Mutating a minibinder against a DUF559 domain-containing protein

The target is a DUF559 domain-containing protein from Geodermatophilaceae, possibly just one domain of it.

Target sequence: MHRSPLPEADRTRRGTLPVTTPARTWRDLAGVLTPPALLAVTDQLLARGVARDQLAVQLQARPTGRGSARARAVLPVADPRSESPMESVLRWLLHEAGLPAPDLQHVVRDAAGSPLGRADLAWPERRVLVEFDGDLHRERAVFVGDLRRQNRLVAAGWTVLRFSSADVLGRPADVVAEVRRALR

Starting binder, the first reference: MDKLEIELGYIAPSDPETPDNEYVTIVQIKFGNTTDYYVLIYDKNGELISAKRDDELAKKLLKKLQ

Predicted starting complex, target first:
């Protein structure tokens, strides 16, 4: 009989294949992933229904060792409302820089209460928001709609910052500095 | 385009010709059109002793598990 050293509670199946549970896989990945990448993984696991307590149990079961401090730092920052890995990466960079936590998926409204748009990251008390650019600008109707929406947000008094994945990955210190400046 | 998707780790039993002192899990992390493979190695007590990205080794091991 072949025995696995992994506890039964840390094992499950994908079809007929034995796999580690999502929470155990997360704990193991903390030993190899950077903190922003681990936050992106953590956000997605929470969004897919892995309970925060299941992740916490994994940390309690192995409180020290490779990746333990990283996982412990990342878990409180995790938020299932993140809709993309790049949002998660940016949130970690801002958190690490000591900036206030943003509201996620914030709906901006005009004076009559009508929605003007939904921001990926927002600081409503400072009237600052961040949006990630996509490739949807190629379509004329989508492009015109984006310009009009941005104009409405600015007219409503918002500071609108727009970043691409290339900005966050290629010049992260500059992105953080721009957000810090807008939040003053 | 920049969607992160996680595949769960596959538990590989030890090779019959290799001592029962190590087990391997392979985790695939998909981001857009790229997939990173992480090979995680455990000792006989279930403690993680190695974890690194190794696409070539992971793909070889996955083929053998099929």
């Amino acid at each position: 009989m072949h025995r696995s050293p992994l506890p039964e509670a840390d094992r499950t199946r994908r079809g007929t294949l034995p796999v580690t549970t999502p929470a155990r896989t997360w704990r193991d990945l903390a030993g190899v992933l950077t903190p922003p990448a681990l936050l992106a993984v953590t956000d997605q696991l929470l969004a897919r229904g892995v309970a925060r307590d299941q992740l916490a149990v994994q940390l309690q079961a192995r409180p020290t060792g490779r990746g333990s401090a990283r996982a412990r730092a990342v878990l409180p920052v995790a938020d299932p409302r993140s809709e993309s890995p790049m949002e998660s990466v940016l949130r970690w960079l801002l958190h690490e820089a000591g900036l206030p936590a943003p509201d996620l998926q914030h709906v901006v409204r005009d004076a009559a209460g009508s929605p003007l748009g939904r921001a990926d990251l927002a600081w409503p008390e400072r009237r600052v928001l961040v949006e990630f650019d996509g490739d949807l600008h190629r379509e004329r109707a989508v492009f015109v709609g984006d310009l009009r929406r941005q104009n409405r947000l600015v007219a409503a008094g918002w500071t609108v910052l727009r970043f691409s994945s290339a900005d966050v990955l290629g010049r992260p210190a500059d992105v953080v500095a721009e957000v810090r400046r807008a939040l003053r | 385009m920049d969607k992160l998707e996680i595949e769960l780790g596959y538990i590989a039993p030890s090779d019959p010709e290799t001592p029962d002192n190590e087990y391997v899990t392979i985790v695939q992390i998909k981001f857009g059109n790229t997939t990173d493979y992480y090979v995680l190695i455990y000792d006989k007590n279930g403690e993680l002793i190695s974890a690194k990205r190794d696409d070539e080794l992971a793909k070889k091991l996955l083929k053998k598990l099929q």

All structures and changes in binding described here are predictions, not measurements.

What does Y10->I/I11->V do? In the binder's first strand, Y10 touches target L17 and V19, while I11 touches target L6, R11 and P18 through T20.

Result: Predicted binding is about the same, and the reference stays. I10 keeps target L17, and V11 keeps target L6, V19 and a backbone hydrogen bond to P18. The lost contacts appear dispensable.

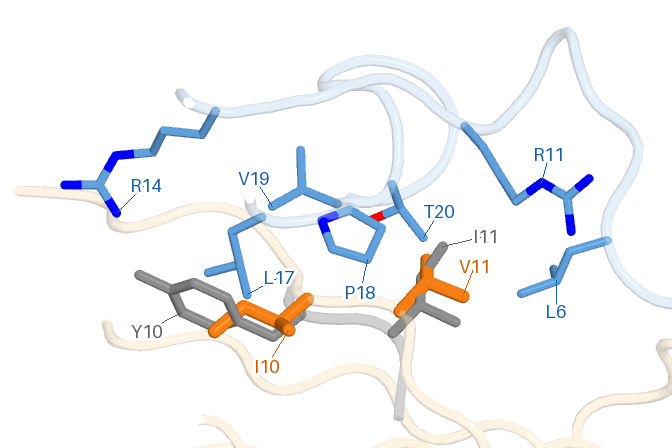
Y10->I/I11->V near target L6, L17, P18 and V19, with old side chains gray, new ones orange and target residues blue. The close-ups each come from a single predicted structure, whose polar contacts are dashed; the text counts only contacts that most of the models share.

How does L8->R/A12->P fare? Binder L8, in the first strand, rests against target V19 and P22, while loop residue A12 has no steady contact.

Result: The pair is predicted to improve binding and becomes the reference. R8 keeps both contacts, reaches target T25 and hydrogen bonds to the backbone of target T20, while its own backbone bonds to target R14. P12 stays clear. Arginine's long stem and polar tip may suit this partly polar patch, though neither mutation is tested alone.

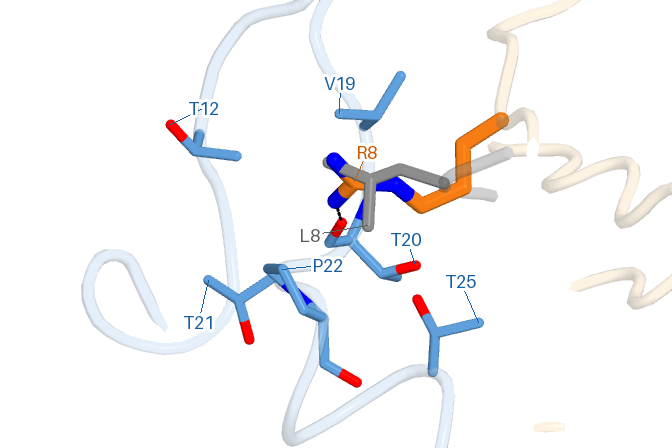
L8->R near target V19, T20, P22 and T25.

What follows from V27->I/K52->D? Binder V27, in the second strand, touches target L29, and K52, in the fourth, grazes target V32.

Result: This is a predicted loss. I27 adds target T25 and D52 remains marginal, but binder Y38, G46 and L48 lose contacts with target L29, R24 and D28, respectively. The extra bulk may unsettle its neighbors, or the charge reversal may be costly.

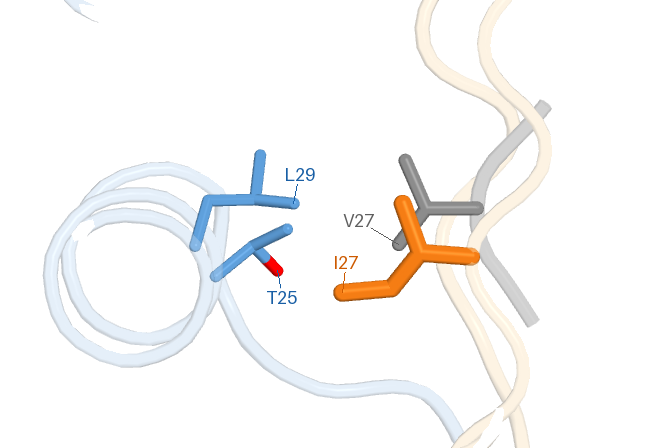
V27->I beside target T25 and L29.

What about Y23->F/K52->L? Binder Y23, in the second strand, only brushes target R11, as K52 does target V32.

Result: By the model, this design is less likely to bind. F23, lacking the hydroxyl, meets target L6, and L52 still only brushes target V32. The contacts do not explain the loss.

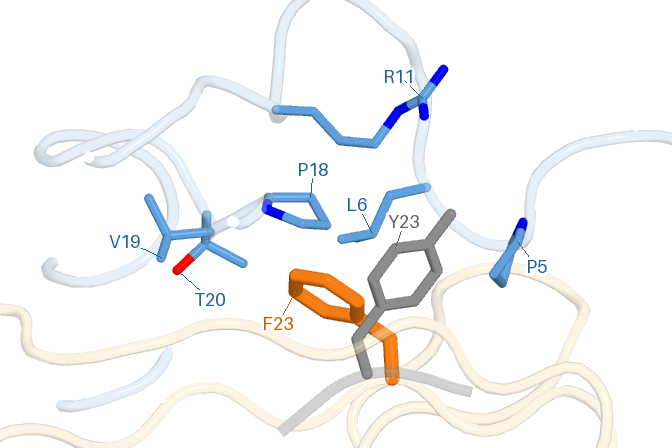
Y23->F near target P5, L6 and R11.

What happens with R8->E/L48->E? Binder R8 lies along target V19, P22 and T25 and bonds to T20, while binder loop residue L48 rests on target D28.

Result: The mutations are predicted to impair binding. E8 keeps only glancing contacts, and binder E7 loses its salt bridge to target R14. E48 forms a salt bridge with target R66 but sits near the negative D28. Both lost contacts and charge repulsion could contribute.

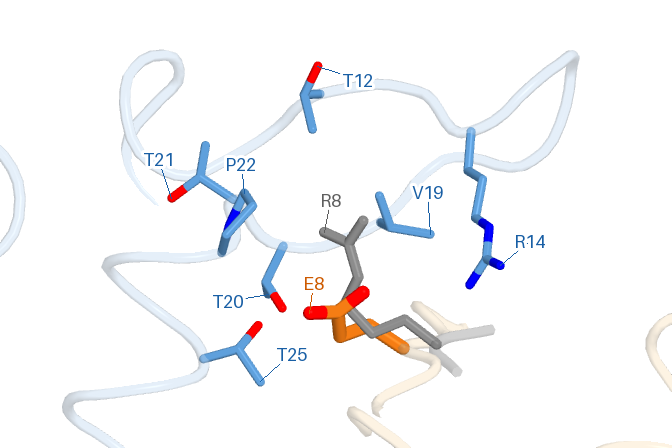
R8->E near target R14, V19, T20 and P22.

Does G9->T/D15->N matter? Binder G9, in the first strand, skims target V19, and loop residue D15 has no lasting contact.

Result: A predicted gain makes this the reference. Neither new residue steadily touches the target, although binder V27 gains target T25 and binder E7 loses its salt bridge. Threonine favors strands more than glycine does, so the benefit may lie within the binder's fold.

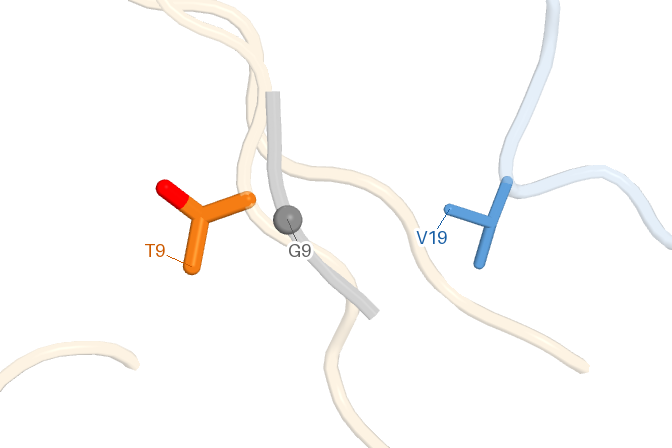
G9->T beside target V19.

How does R8->N/L48->Y compare? Binder R8 bonds to the backbone of target T20 and touches P22 and T25, while binder L48 contacts target D28.

Result: The predicted loss is large. N8 still bonds to target T20 and touches T25 but loses P22. Y48 bonds to the backbone of target D28 and leans on R66. The binder shifts, its Y42 no longer resting on target D28 and its G46 releasing target R24. The new bonds apparently cannot compensate.

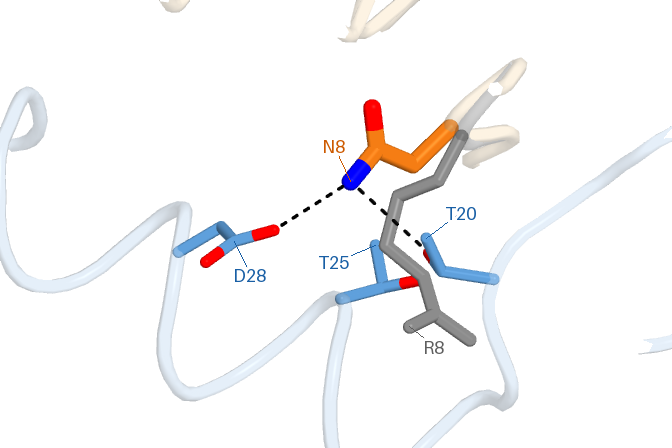
R8->N near target T20, T25 and D28, with the old binder laid onto the new pose.

What does K3->W/L48->N change? Both lie in binder loops, K3 just reaching target P85 and L48 lying against target D28.

Result: Binding is predicted to be impaired. W3 meets target Q44, and N48 keeps target D28 while hydrogen bonding to R66. The binder shifts here too, so the added contacts may come at the expense of overall fit.

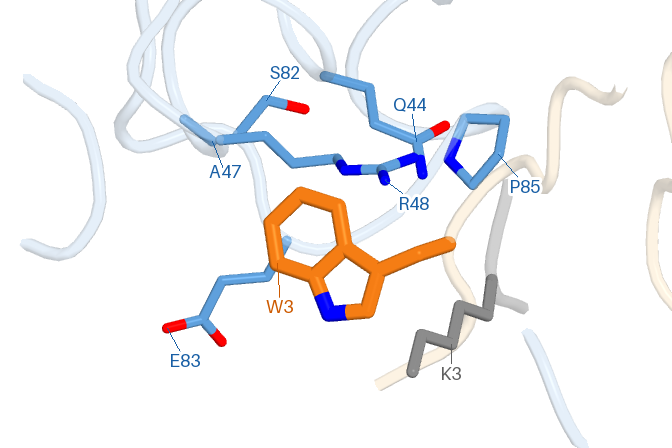
K3->W near target Q44 and P85.

What comes of T25->V/I29->L? In the binder's second strand, T25 has no steady contact and I29 touches target L33.

Result: The design is more likely to bind, by the model, and becomes the reference. Binder L29 touches target V41 as well as L33, while V25 stays off the target. Leucine's branching may fit this hydrophobic patch better, though valine could also help by stabilizing the strand.

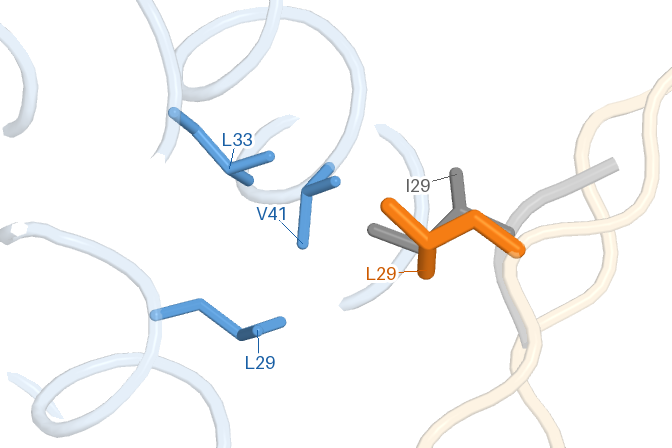
I29->L among target L29, L33 and V41.

Does K44->E/A58->G make a difference? Binder loop residue K44 grazes target S4 and P5, and A58, in the binder's helix, has no steady contact.

Result: The prediction is essentially unchanged, and neither mutation is kept. Neither new residue holds a target contact, which suggests that both positions are peripheral.

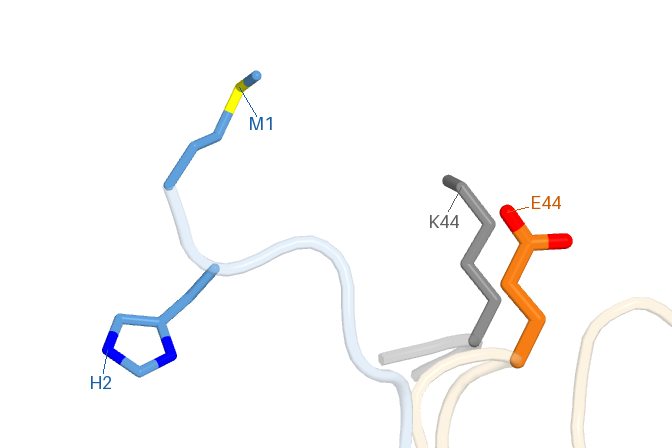
K44->E near target M1 and H2.

How does Y23->F/V27->L turn out? Binder Y23 now rests on target P5, and V27 on target T25.

Result: The pair is predicted to impair binding greatly. F23 moves to target V19 and L27 adds target L29, while binder I6, L29 and Y38 lose target L45, V41 and L29, respectively. As with isoleucine, extra bulk at position 27 may wedge the surfaces apart, but Y23->F also appeared in an earlier loss.

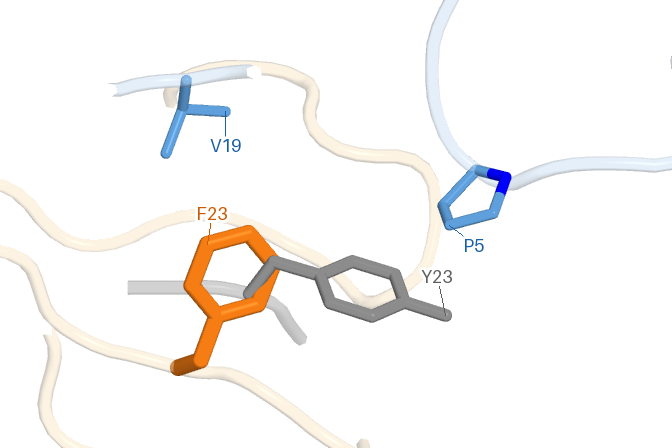
Y23->F near target P5 and V19.

What is the effect of I6->V/Y23->V? Binder I6, in the first strand, touches target V41 and L45, and Y23 touches target P5.

Result: The model predicts a loss. V23 keeps target P5, but the shorter V6 no longer reaches target L45. That missing hydrophobic contact is a plausible cause.

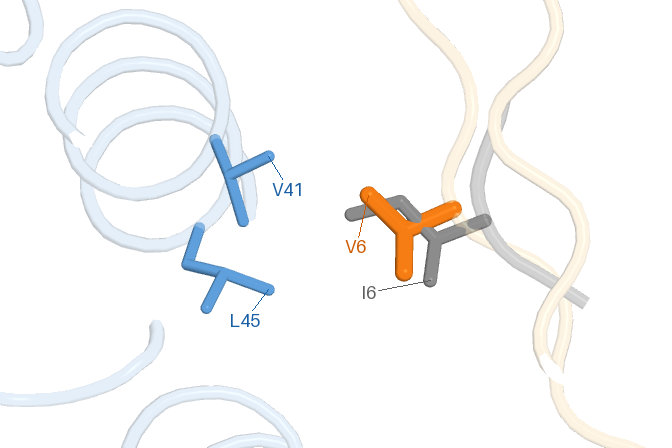
I6->V beside target V41 and L45.

Where does L29->R/K44->R lead? Binder L29 sits against target L33 and V41, while K44 skims target S4 and P5.

Result: This design is far less likely to bind, by the model. R29 makes only faint contact with target L33, A37 and V41, and binder I6 loses target L45. With R44 still peripheral, a charge in the hydrophobic patch is the likelier explanation.

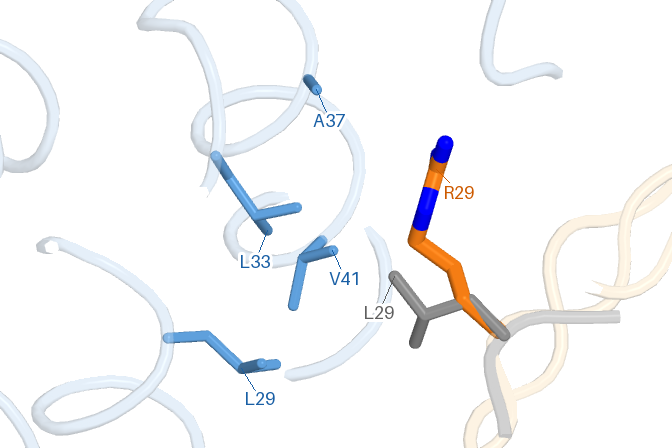
L29->R among target L29, L33, A37 and V41.

What about M1->Q/Y23->M? The binder's terminal M1 brushes target S84, and Y23 lies on target P5.

Result: Predicted binding holds level, and the reference stays. Q1 still brushes target S84, while M23 trades target P5 for L6. Position 23 seems not to require an aromatic ring.

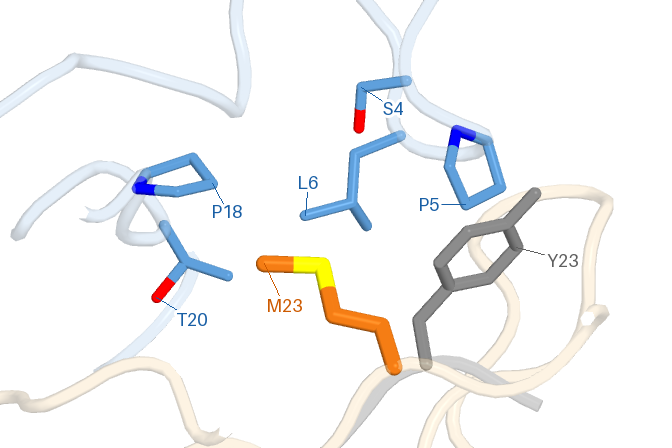
Y23->M near target P5 and L6.

How does L29->F/K44->W fare? Binder L29 contacts target L33 and V41, and K44 lightly meets target S4 and P5.

Result: A large loss is predicted. F29 keeps both contacts and adds target L29, and W44 grazes target L6, but binder I6 again loses target L45. The phenyl ring may be too bulky, although tryptophan could share the blame.

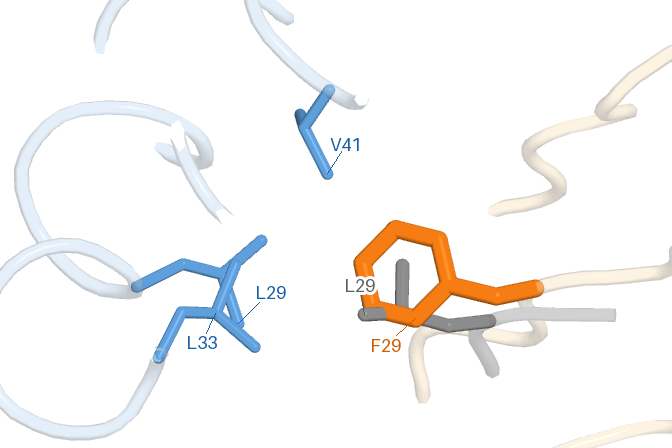
L29->F among target L29, L33 and V41.

What does I6->W/R8->H do? Binder I6 touches target V41 and L45, while R8 bonds to the backbone of target T20 and lies along T21, P22 and T25.

Result: The mutations are predicted to impair binding severely. W6 adds target T25, W26 and L29. H8 touches target V19 and bonds to T25 but gives up T20, T21 and P22. Crowding by tryptophan, the loss of arginine's reach, or both may be responsible.

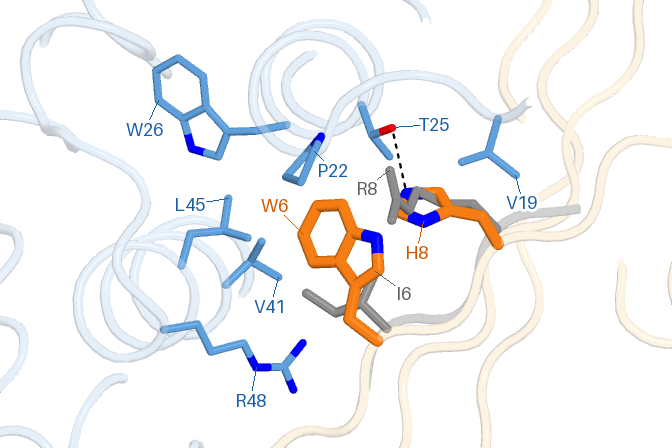
I6->W/R8->H near target V19, T25, W26, V41 and L45.

The best design carries L8->R/A12->P, G9->T/D15->N and T25->V/I29->L. It shows a large predicted gain over the start, with a confidently modelled interface.

Final sequence: MDKLEIERTYIPPSNPETPDNEYVVIVQLKFGNTTDYYVLIYDKNGELISAKRDDELAKKLLKKLQ

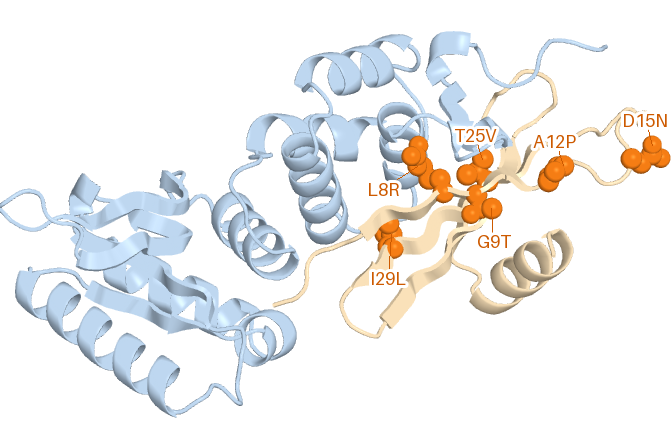
The final complex, with the target pale blue, the binder pale orange and side chains that differ from the start as orange spheres.

The predictions favor medium-sized aliphatic side chains against the target's helices: binder I6 on target V41 and L45, binder L29 on target L33 and V41, and the smaller binder V27 on target T25. They also favor arginine at binder position 8, reaching the backbone of target T20, and leucine at 48, beside target D28. Unchanged binder residues supply much of the rest: L4 and F31 on target P85, Y38 on target L29, V32 and L33, and hydrogen bonds from Y42 and G46 to target D28 and R24.

Because mutations came in pairs, these preferences are inferences. In the binder, the predictions disfavor charge or an aromatic ring at 29, extra bulk at 27, a smaller or much larger residue at 6, shorter polar residues at 8, and polar replacements at 48. Added contacts alone are a poor guide: every design that separates binder I6 from target L45 is a predicted loss, even when it gains contacts elsewhere.